The target is a DUF1376 domain-containing protein from Bartonella.

Target sequence: METKLSRLRFFANILLLKIAHLPPLETNVYVRLHLKMLRTGGAILNNSHVLAFESNCSVEEFKEALELLTDTGYIIVLEDGSLWDPEVAKELNSIEEDLDCFNEDLDNLTLHEDMEGKDYVK

Starting minibinder sequence: SPFSREVFAALKNIIDAIADKYDRIFESGDVDVDESMDKDTDEVQELIDIARKDPKAFLKNAEKLKKEFLQ

This is the structural model for those sequences.
Amino acid sequence: METKLSRLRFFANILLLKIAHLPPLETNVYVRLHLKMLRTGGAILNNSHVLAFESNCSVEEFKEALELLTDTGYIIVLEDGSLWDPEVAKELNSIEEDLDCFNEDLDNLTLHEDMEGKDYVK
Amino acid sequence: SPFSREVFAALKNIIDAIADKYDRIFESGDVDVDESMDKDTDEVQELIDIARKDPKAFLKNAEKLKKEFLQ
Repeated sequence: METKLSRLRFFANILLLKIAHLPPLETNVYVRLHLKMLRTGGAILNNSHVLAFESNCSVEEFKEALELLTDTGYIIVLEDGSLWDPEVAKELNSIEEDLDCFNEDLDNLTLHEDMEGKDYVK
Repeated sequence: SPFSREVFAALKNIIDAIADKYDRIFESGDVDVDESMDKDTDEVQELIDIARKDPKAFLKNAEKLKKEFLQ
């Protein structure tokens, strides 16, 4: 329990450190790309018009921000041109581990509850 | 922006070293990490302040600073 909470704080702290010194435009673009990769569970296609619209900036502003982010290693470009953040992989793996532990706890509770505690009123 | 791309890359490398340190700690199952993380986070904030005030001095010492976090 305590380790799971500390890991969540760790990911939040790392994200905050990464953006602490970025200008506002690059911060906005990085955070939105990071969250989109988390939500989709993978790398995302670099469609500048779609991503700029989602980032609430012009296409030119998006491309400028992405250039800094790729030049500095915040974002990597995969062989197919997709955008990726390796930190997202660590976060996704941590979530999967937490779900495995949670399911084990539920199985133990289910065996103890006599089936009443989880019935829904229909 | 207040930082050159070179300074941004150096700071990112230091932050990546911290991330790698804690990945190993979490894999080992050590639960006493919160206080250590807060101290390392504060040190990185101080490094950002140094990079802001004297970026040339920061760049000259960036690799040494990175190694200190890995120790």

All structures and binding effects described here are computed predictions, not measurements.

## Step 1: V31Q

Problem: Binder V31 lies in a loop and only grazes target T3. Might the V31Q variant be expected to bind more poorly than the starting design?

Solution: No; predicted binding is similar. Q31 finds no lasting partner. Elsewhere, binder T41 gains a hydrogen bond to target N13, while binder T41 and Q45 lose contact with target L17. The valine's glancing contact probably contributes little, and the starting design is kept.

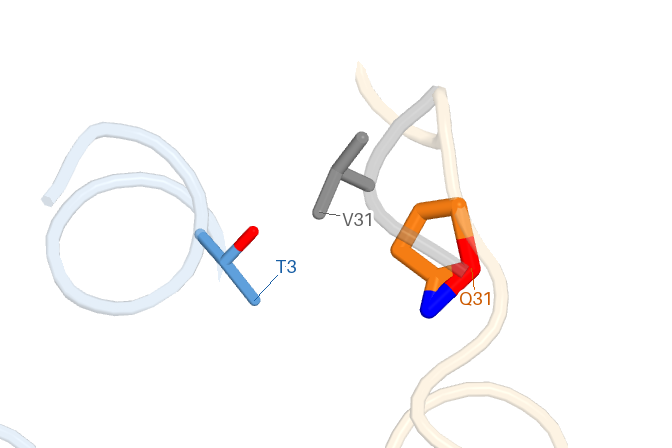
V31Q beside target T3, with the old side chain in gray, the new one in orange and the target residue in blue. Each close-up shows one of several predicted models, with close polar atoms joined by dashes; the discussion ignores those that don't recur across predictions.

## Step 2: F8I

Problem: In helix 1, binder F8 rests against target H21, L22, P23, L68 and T72. Is the F8I variant a weaker or stronger partner for the target?

Solution: Much stronger, the prediction says. I8 keeps target H21, L22, L68 and T72 as neighbors and exchanges P23 for Y74. This largely nonpolar patch seems to fit a compact, branched hydrocarbon better than a broad aromatic ring. F8I is carried forward.

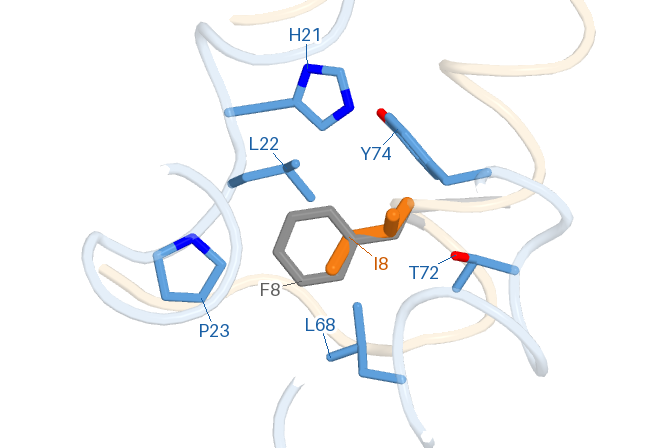
F8I among target H21, L22, P23, L68, T72 and Y74.

## Step 3: I50V

Problem: Binder I50, in helix 2, has no persistent contact with the target. Classify I50V as affinity-enhancing, affinity-reducing or neutral relative to the best design so far.

Solution: Neutral, as modelled. V50 also stays clear of the target, so trimming a carbon here presumably leaves the interface undisturbed. I50 stays.

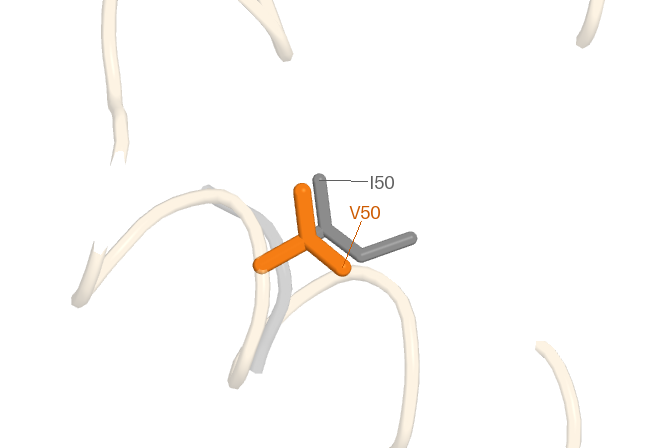
I50V, with no target residue near enough to draw.

## Step 4: I8K

Problem: Binder I8 sits on helix 1 among target H21, L22, L68, T72 and Y74. Is I8K an edit one would regret ordering?

Solution: Probably; predicted binding gets far worse. K8 forms a salt bridge with target E26 but keeps only T72 of its former neighbors. Binder R5 also loses a salt bridge to target E67, and binder A9 comes away from target T72. The new ion pair apparently cannot repay the lost packing and the cost of bringing a charge into a greasy patch. I8 stays.

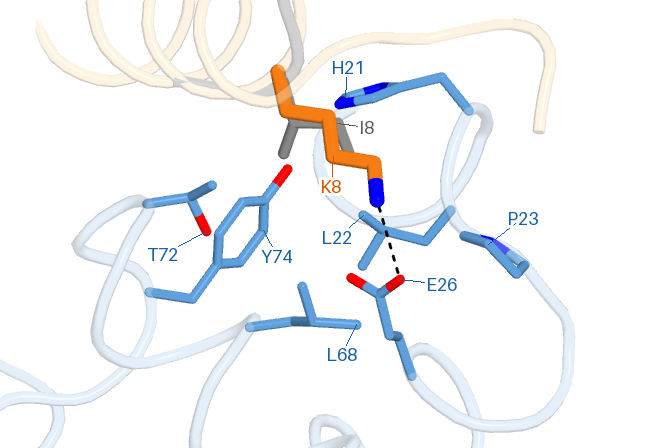
I8K with target H21, L22, P23, E26, L68, T72 and Y74.

## Step 5: D16P

Problem: Binder D16, within helix 1, brushes target K18. Will the target be bound less tightly after D16P?

Solution: Yes, far less tightly by prediction. The variant cannot be placed reliably on the target, so there are no new contacts to interpret. Proline lacks the backbone NH needed for helical hydrogen bonding and may distort helix 1; it also removes a negative charge near target K18. The edit is dropped.

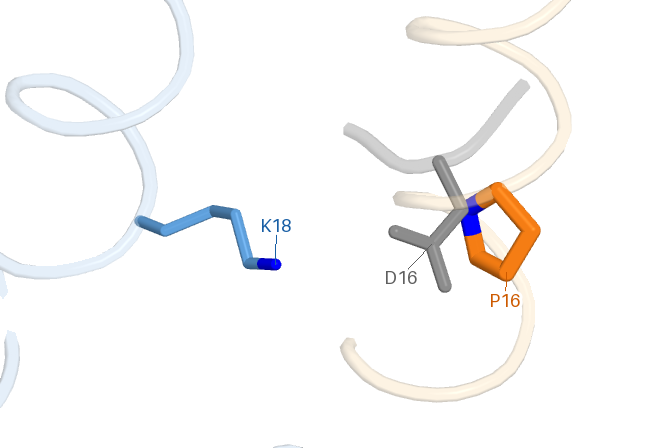
D16P near target K18, with the variant superimposed on the earlier design's pose.

## Step 6: M37F

Problem: From helix 2, binder M37 touches target F10 and N13. Might the M37F variant be expected to bind more poorly?

Solution: No; similar binding is expected. F37 retains both contacts and reaches target I14 as well. The site seems to accept either hydrophobic side chain, and an added contact need not bring an advantage. M37 is retained.

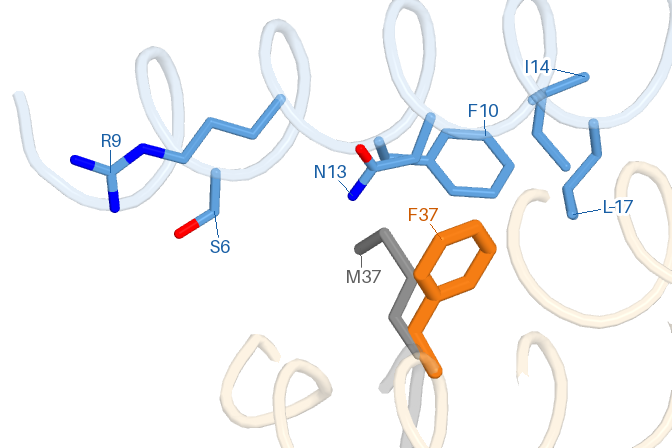
M37F with target S6, R9, F10, N13, I14 and L17.

## Step 7: D40L

Problem: Binder D40, on helix 2, has no stable partner on the target. Does D40L make the binder a weaker or stronger partner?

Solution: Stronger, according to the model. L40 settles against target F10 and L17, probably covering nonpolar surface that a short, charged aspartate suits poorly.

Other contacts adjust and may contribute. Binder D16 and E27 gain salt bridges to target K18 and R7, respectively, and binder D23 meets target F10. Meanwhile, binder I8 loses target H21 and Y74, and binder I15 loses target I14. The best design so far is now F8I/D40L.

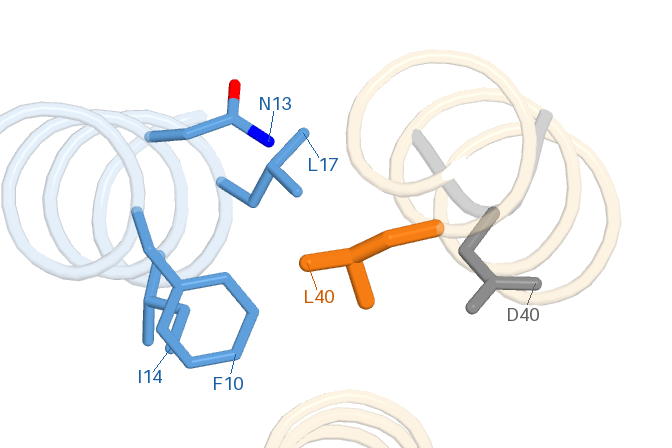
D40L facing target F10, N13, I14 and L17.

## Step 8: D23E

Problem: Binder D23, in helix 1, forms a salt bridge with target R7 and touches target F10. Classify D23E as affinity-enhancing, affinity-reducing or neutral.

Solution: Neutral, by prediction. The longer E23 lies against target F10 and F11 and pairs with target K90 in place of R7. Trading one salt bridge for another plausibly leaves the balance even. D23 stays.

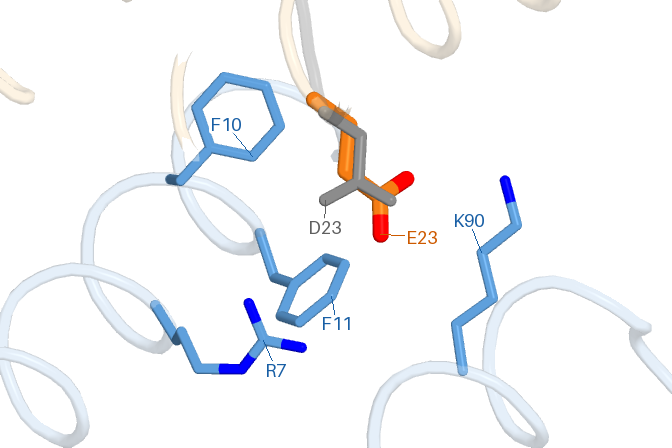
D23E with target R7, F10, F11 and K90.

## Step 9: D16K

Problem: On helix 1, binder D16 now makes a salt bridge with target K18, though it also lies near the negatively charged target E87. Would ordering D16K be cause for regret?

Solution: Probably; computed binding is much worse. K16 pairs with target E87, but gives up target K18 and approaches the positive target K90. Binder D20 ends up near the like-charged target E87, binder R5 loses target E67, and binder I8 trades target L22 for H21. Despite the mixed charges nearby, this position appears to suit an acid better than a long basic side chain. D16 is kept.

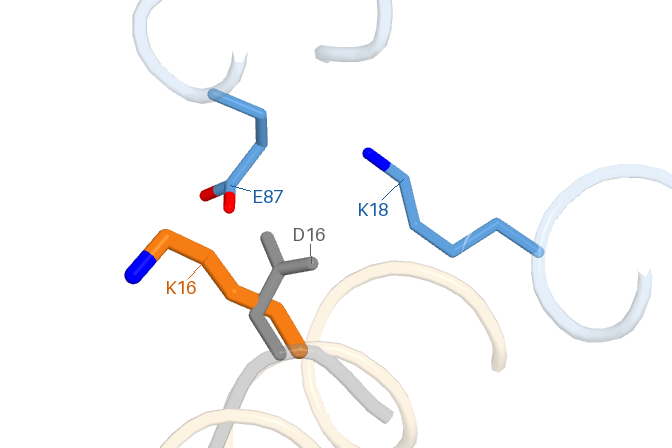
D16K with target K18 and E87.

## Step 10: R5N

Problem: Early in helix 1, binder R5 lies along target E67 and L68 and forms salt bridges with target E67 and D71. Will the target be held less tightly after R5N?

Solution: No, about equally tightly in the model. N5 touches only target L68, and binder I8 moves from target L22 to H21. The lost salt bridges may be worth little because water competes for charged groups at an interface's edge. R5 remains.

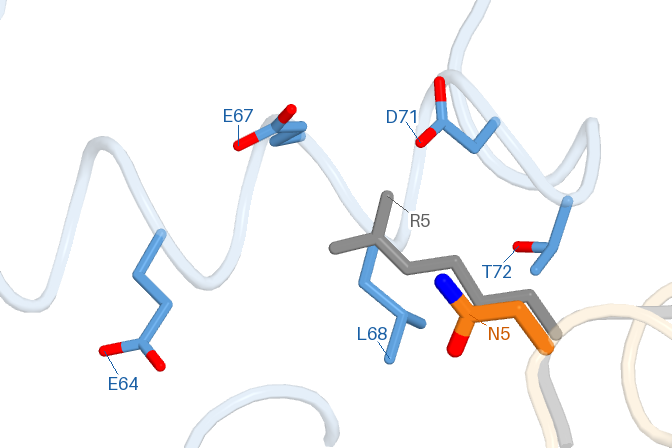
R5N with target E64, E67, L68, D71 and T72.

## Step 11: V33I

Problem: Binder V33, in helix 2, leans on target S6. Might poorer binding be expected from the V33I variant?

Solution: No; binding is predicted to be about the same. I33 contacts target F10 instead of S6, apparently exchanging one modest contact for another. The edit is not adopted.

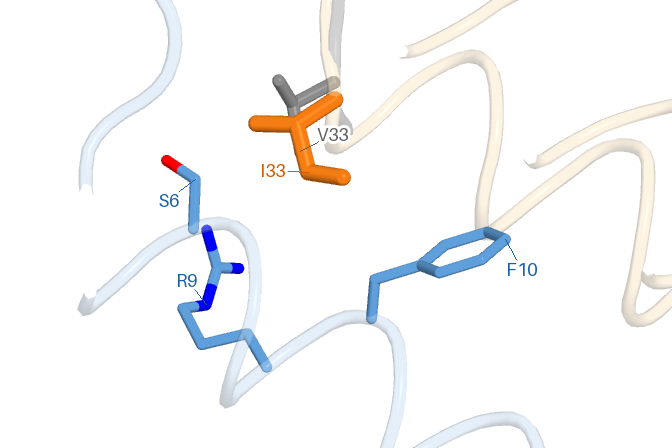
V33I near target S6, R9 and F10.

## Step 12: L11I

Problem: Binder L11, in helix 1, lies against target H21. Is the L11I variant a weaker or stronger partner?

Solution: Far weaker, as predicted. I11 holds no consistent contact, and the binder shifts on the target. Binder I8 leaves target L22, binder D23 leaves target F10, and binder K12 moves away from the like-charged target K18. Isoleucine matches leucine in size but branches closer to the backbone, so shape seems to matter here beyond hydrophobicity alone. L11 stays.

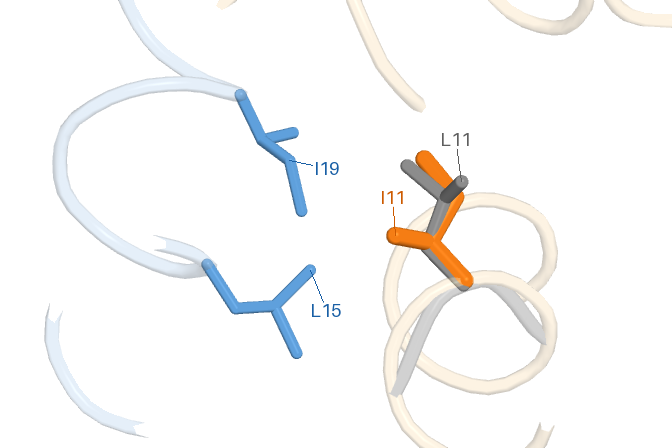
L11I with target L15 and I19, the old binder superimposed on the new pose.

## Step 13: T41S

Problem: On helix 2, binder T41 hydrogen-bonds to target N13 and touches target L17. Classify T41S as affinity-enhancing, affinity-reducing or neutral.

Solution: The computed effect is neutral. S41 preserves both interactions, suggesting that threonine's extra methyl group is dispensable. T41 remains in the best design so far.

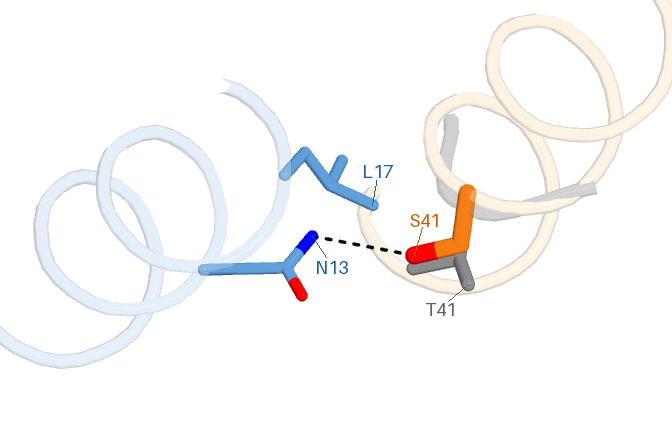
T41S beside target N13 and L17.

## Step 14: A19I

Problem: Binder A19, in helix 1, sits against target I14. As far as binding goes, is A19I an order one would regret?

Solution: Probably; modelled binding gets worse. I19 touches target I14 and K18, and binder I8 gains target H21 and L68. However, binder D16 loses its salt bridge to target K18, and binder Y22 loses target F10. The added bulk likely displaces neighboring interactions worth more than those it creates. A19 is kept.

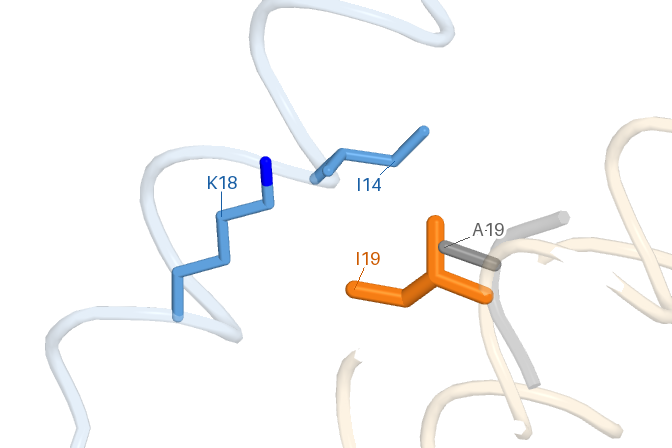
A19I beside target I14 and K18.

## Step 15: L11Y

Problem: Binder L11 contacts target H21 from helix 1. Will the target be bound less tightly after L11Y?

Solution: Yes, much less tightly, the model suggests. No dependable bound arrangement emerges, so contacts cannot explain the result. Taken with L11I, it hints at a site fitted to leucine's shape, where neither different branching nor a large ring sits well. The edit is dropped.

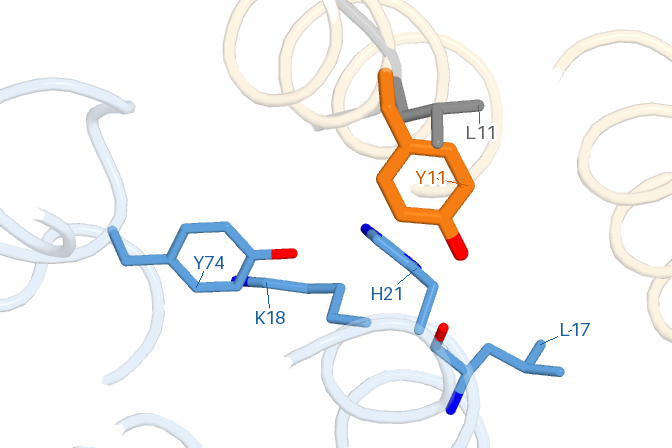
L11Y with target L17, K18, H21 and Y74, the variant superimposed on the earlier design's pose.

## Step 16: L40F

Problem: Binder L40, on helix 2, rests on target F10 and L17. Might the L40F variant be expected to bind more poorly?

Solution: Yes, poorer binding is expected. F40 keeps both neighbors and adds target I14, but binder F26 moves from target S6 and R7 to F10, and binder E27 loses its salt bridge to target R7. The position seems to favor a medium-sized hydrophobic group, with the larger ring unsettling contacts beyond its own site. L40 stays.

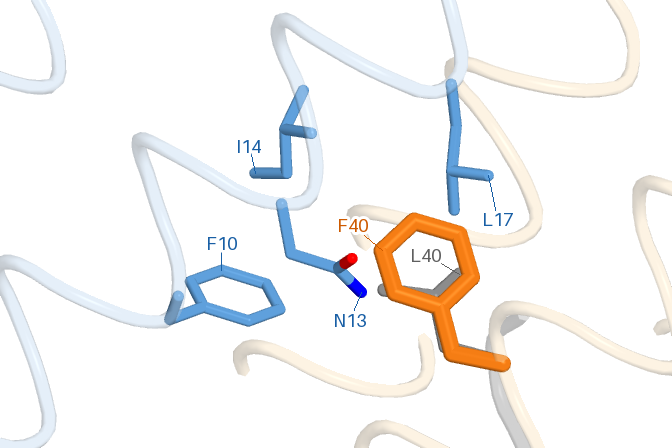
L40F facing target F10, N13, I14 and L17.

## Step 17: Y22F

Problem: Binder Y22, in helix 1, touches target F10. Does Y22F give a weaker or stronger partner for the target?

Solution: A much weaker one, by prediction. F22 has no sustained target contact, and the binder changes position. Binder I8 and D23 lose target L22 and F10, respectively, and binder K12 draws away from target K18. The hydroxyl may help orient the ring, but Y22 shows no hydrogen bond to the target, so the contacts leave its importance unexplained. Y22 is retained.

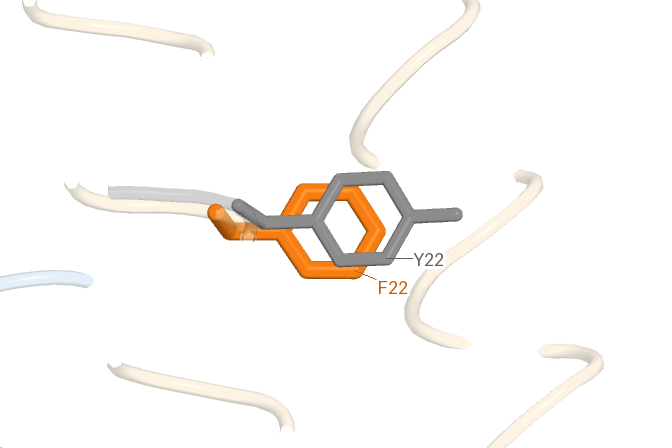
Y22F, with the old binder superimposed on the new pose and no target residue near enough to draw.

## Step 18: K12G

Problem: From helix 1, binder K12 lies against target G73 and Y74, hydrogen-bonds to the backbone of that glycine, and sits near the positive target K18. Will the target be held less tightly after K12G?

Solution: No, predicted binding is about as tight. G12 makes no lasting contact with the target. Relief from charge repulsion may offset the lost packing and hydrogen bond. K12 stays.

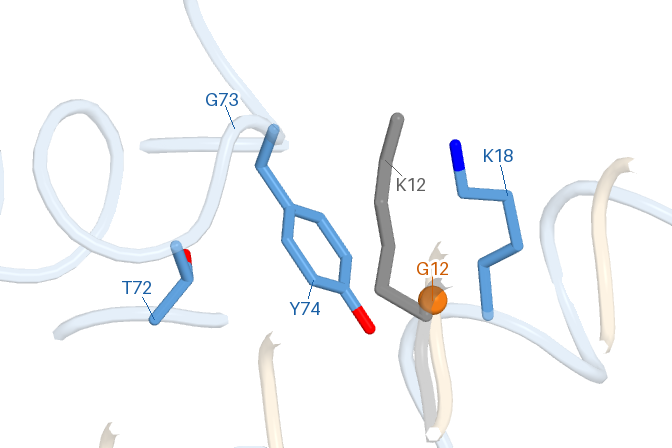
K12G with target K18, T72, G73 and Y74.

## What the predictions favor

The best design overall is F8I/D40L, which is predicted to bind far better than the start and has a confidently modelled interface.

Final sequence: SPFSREVIAALKNIIDAIADKYDRIFESGDVDVDESMDKLTDEVQELIDIARKDPKAFLKNAEKLKKEFLQ

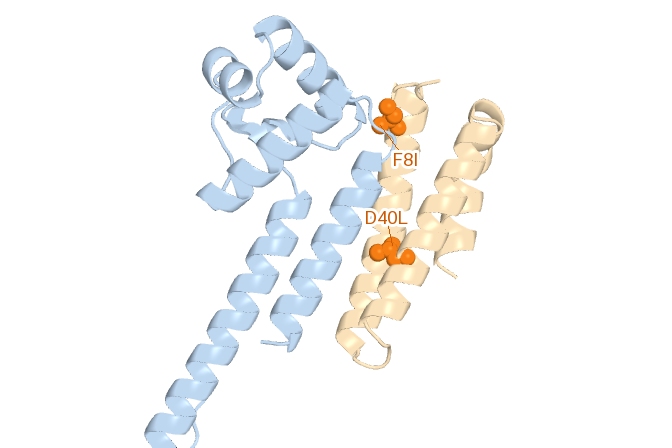
The final complex, with the target in pale blue, the binder in pale orange and the F8I/D40L side chains as orange spheres.

The predictions favor well-fitted aliphatic side chains on both binder helices: isoleucine at position 8 against target L22 and T72, leucine at 11 against target H21, and leucine at 40 against target F10 and L17. Along helix 1, they also favor aspartate at 16 to pair with target K18, a small alanine at 19 against target I14, and tyrosine at 22 against target F10.

Binder positions 5, 12, 23, 31, 33, 37, 41 and 50 each tolerate the one edit tried, even where it removes salt bridges or a hydrogen bond.

In the binder, the predictions argue against lysine or phenylalanine at 8, isoleucine or tyrosine at 11, proline or lysine at 16, added bulk at 19, loss of the hydroxyl at 22, and aspartate or phenylalanine at 40. A side chain that fits this target appears to be worth more than one that simply touches more of it.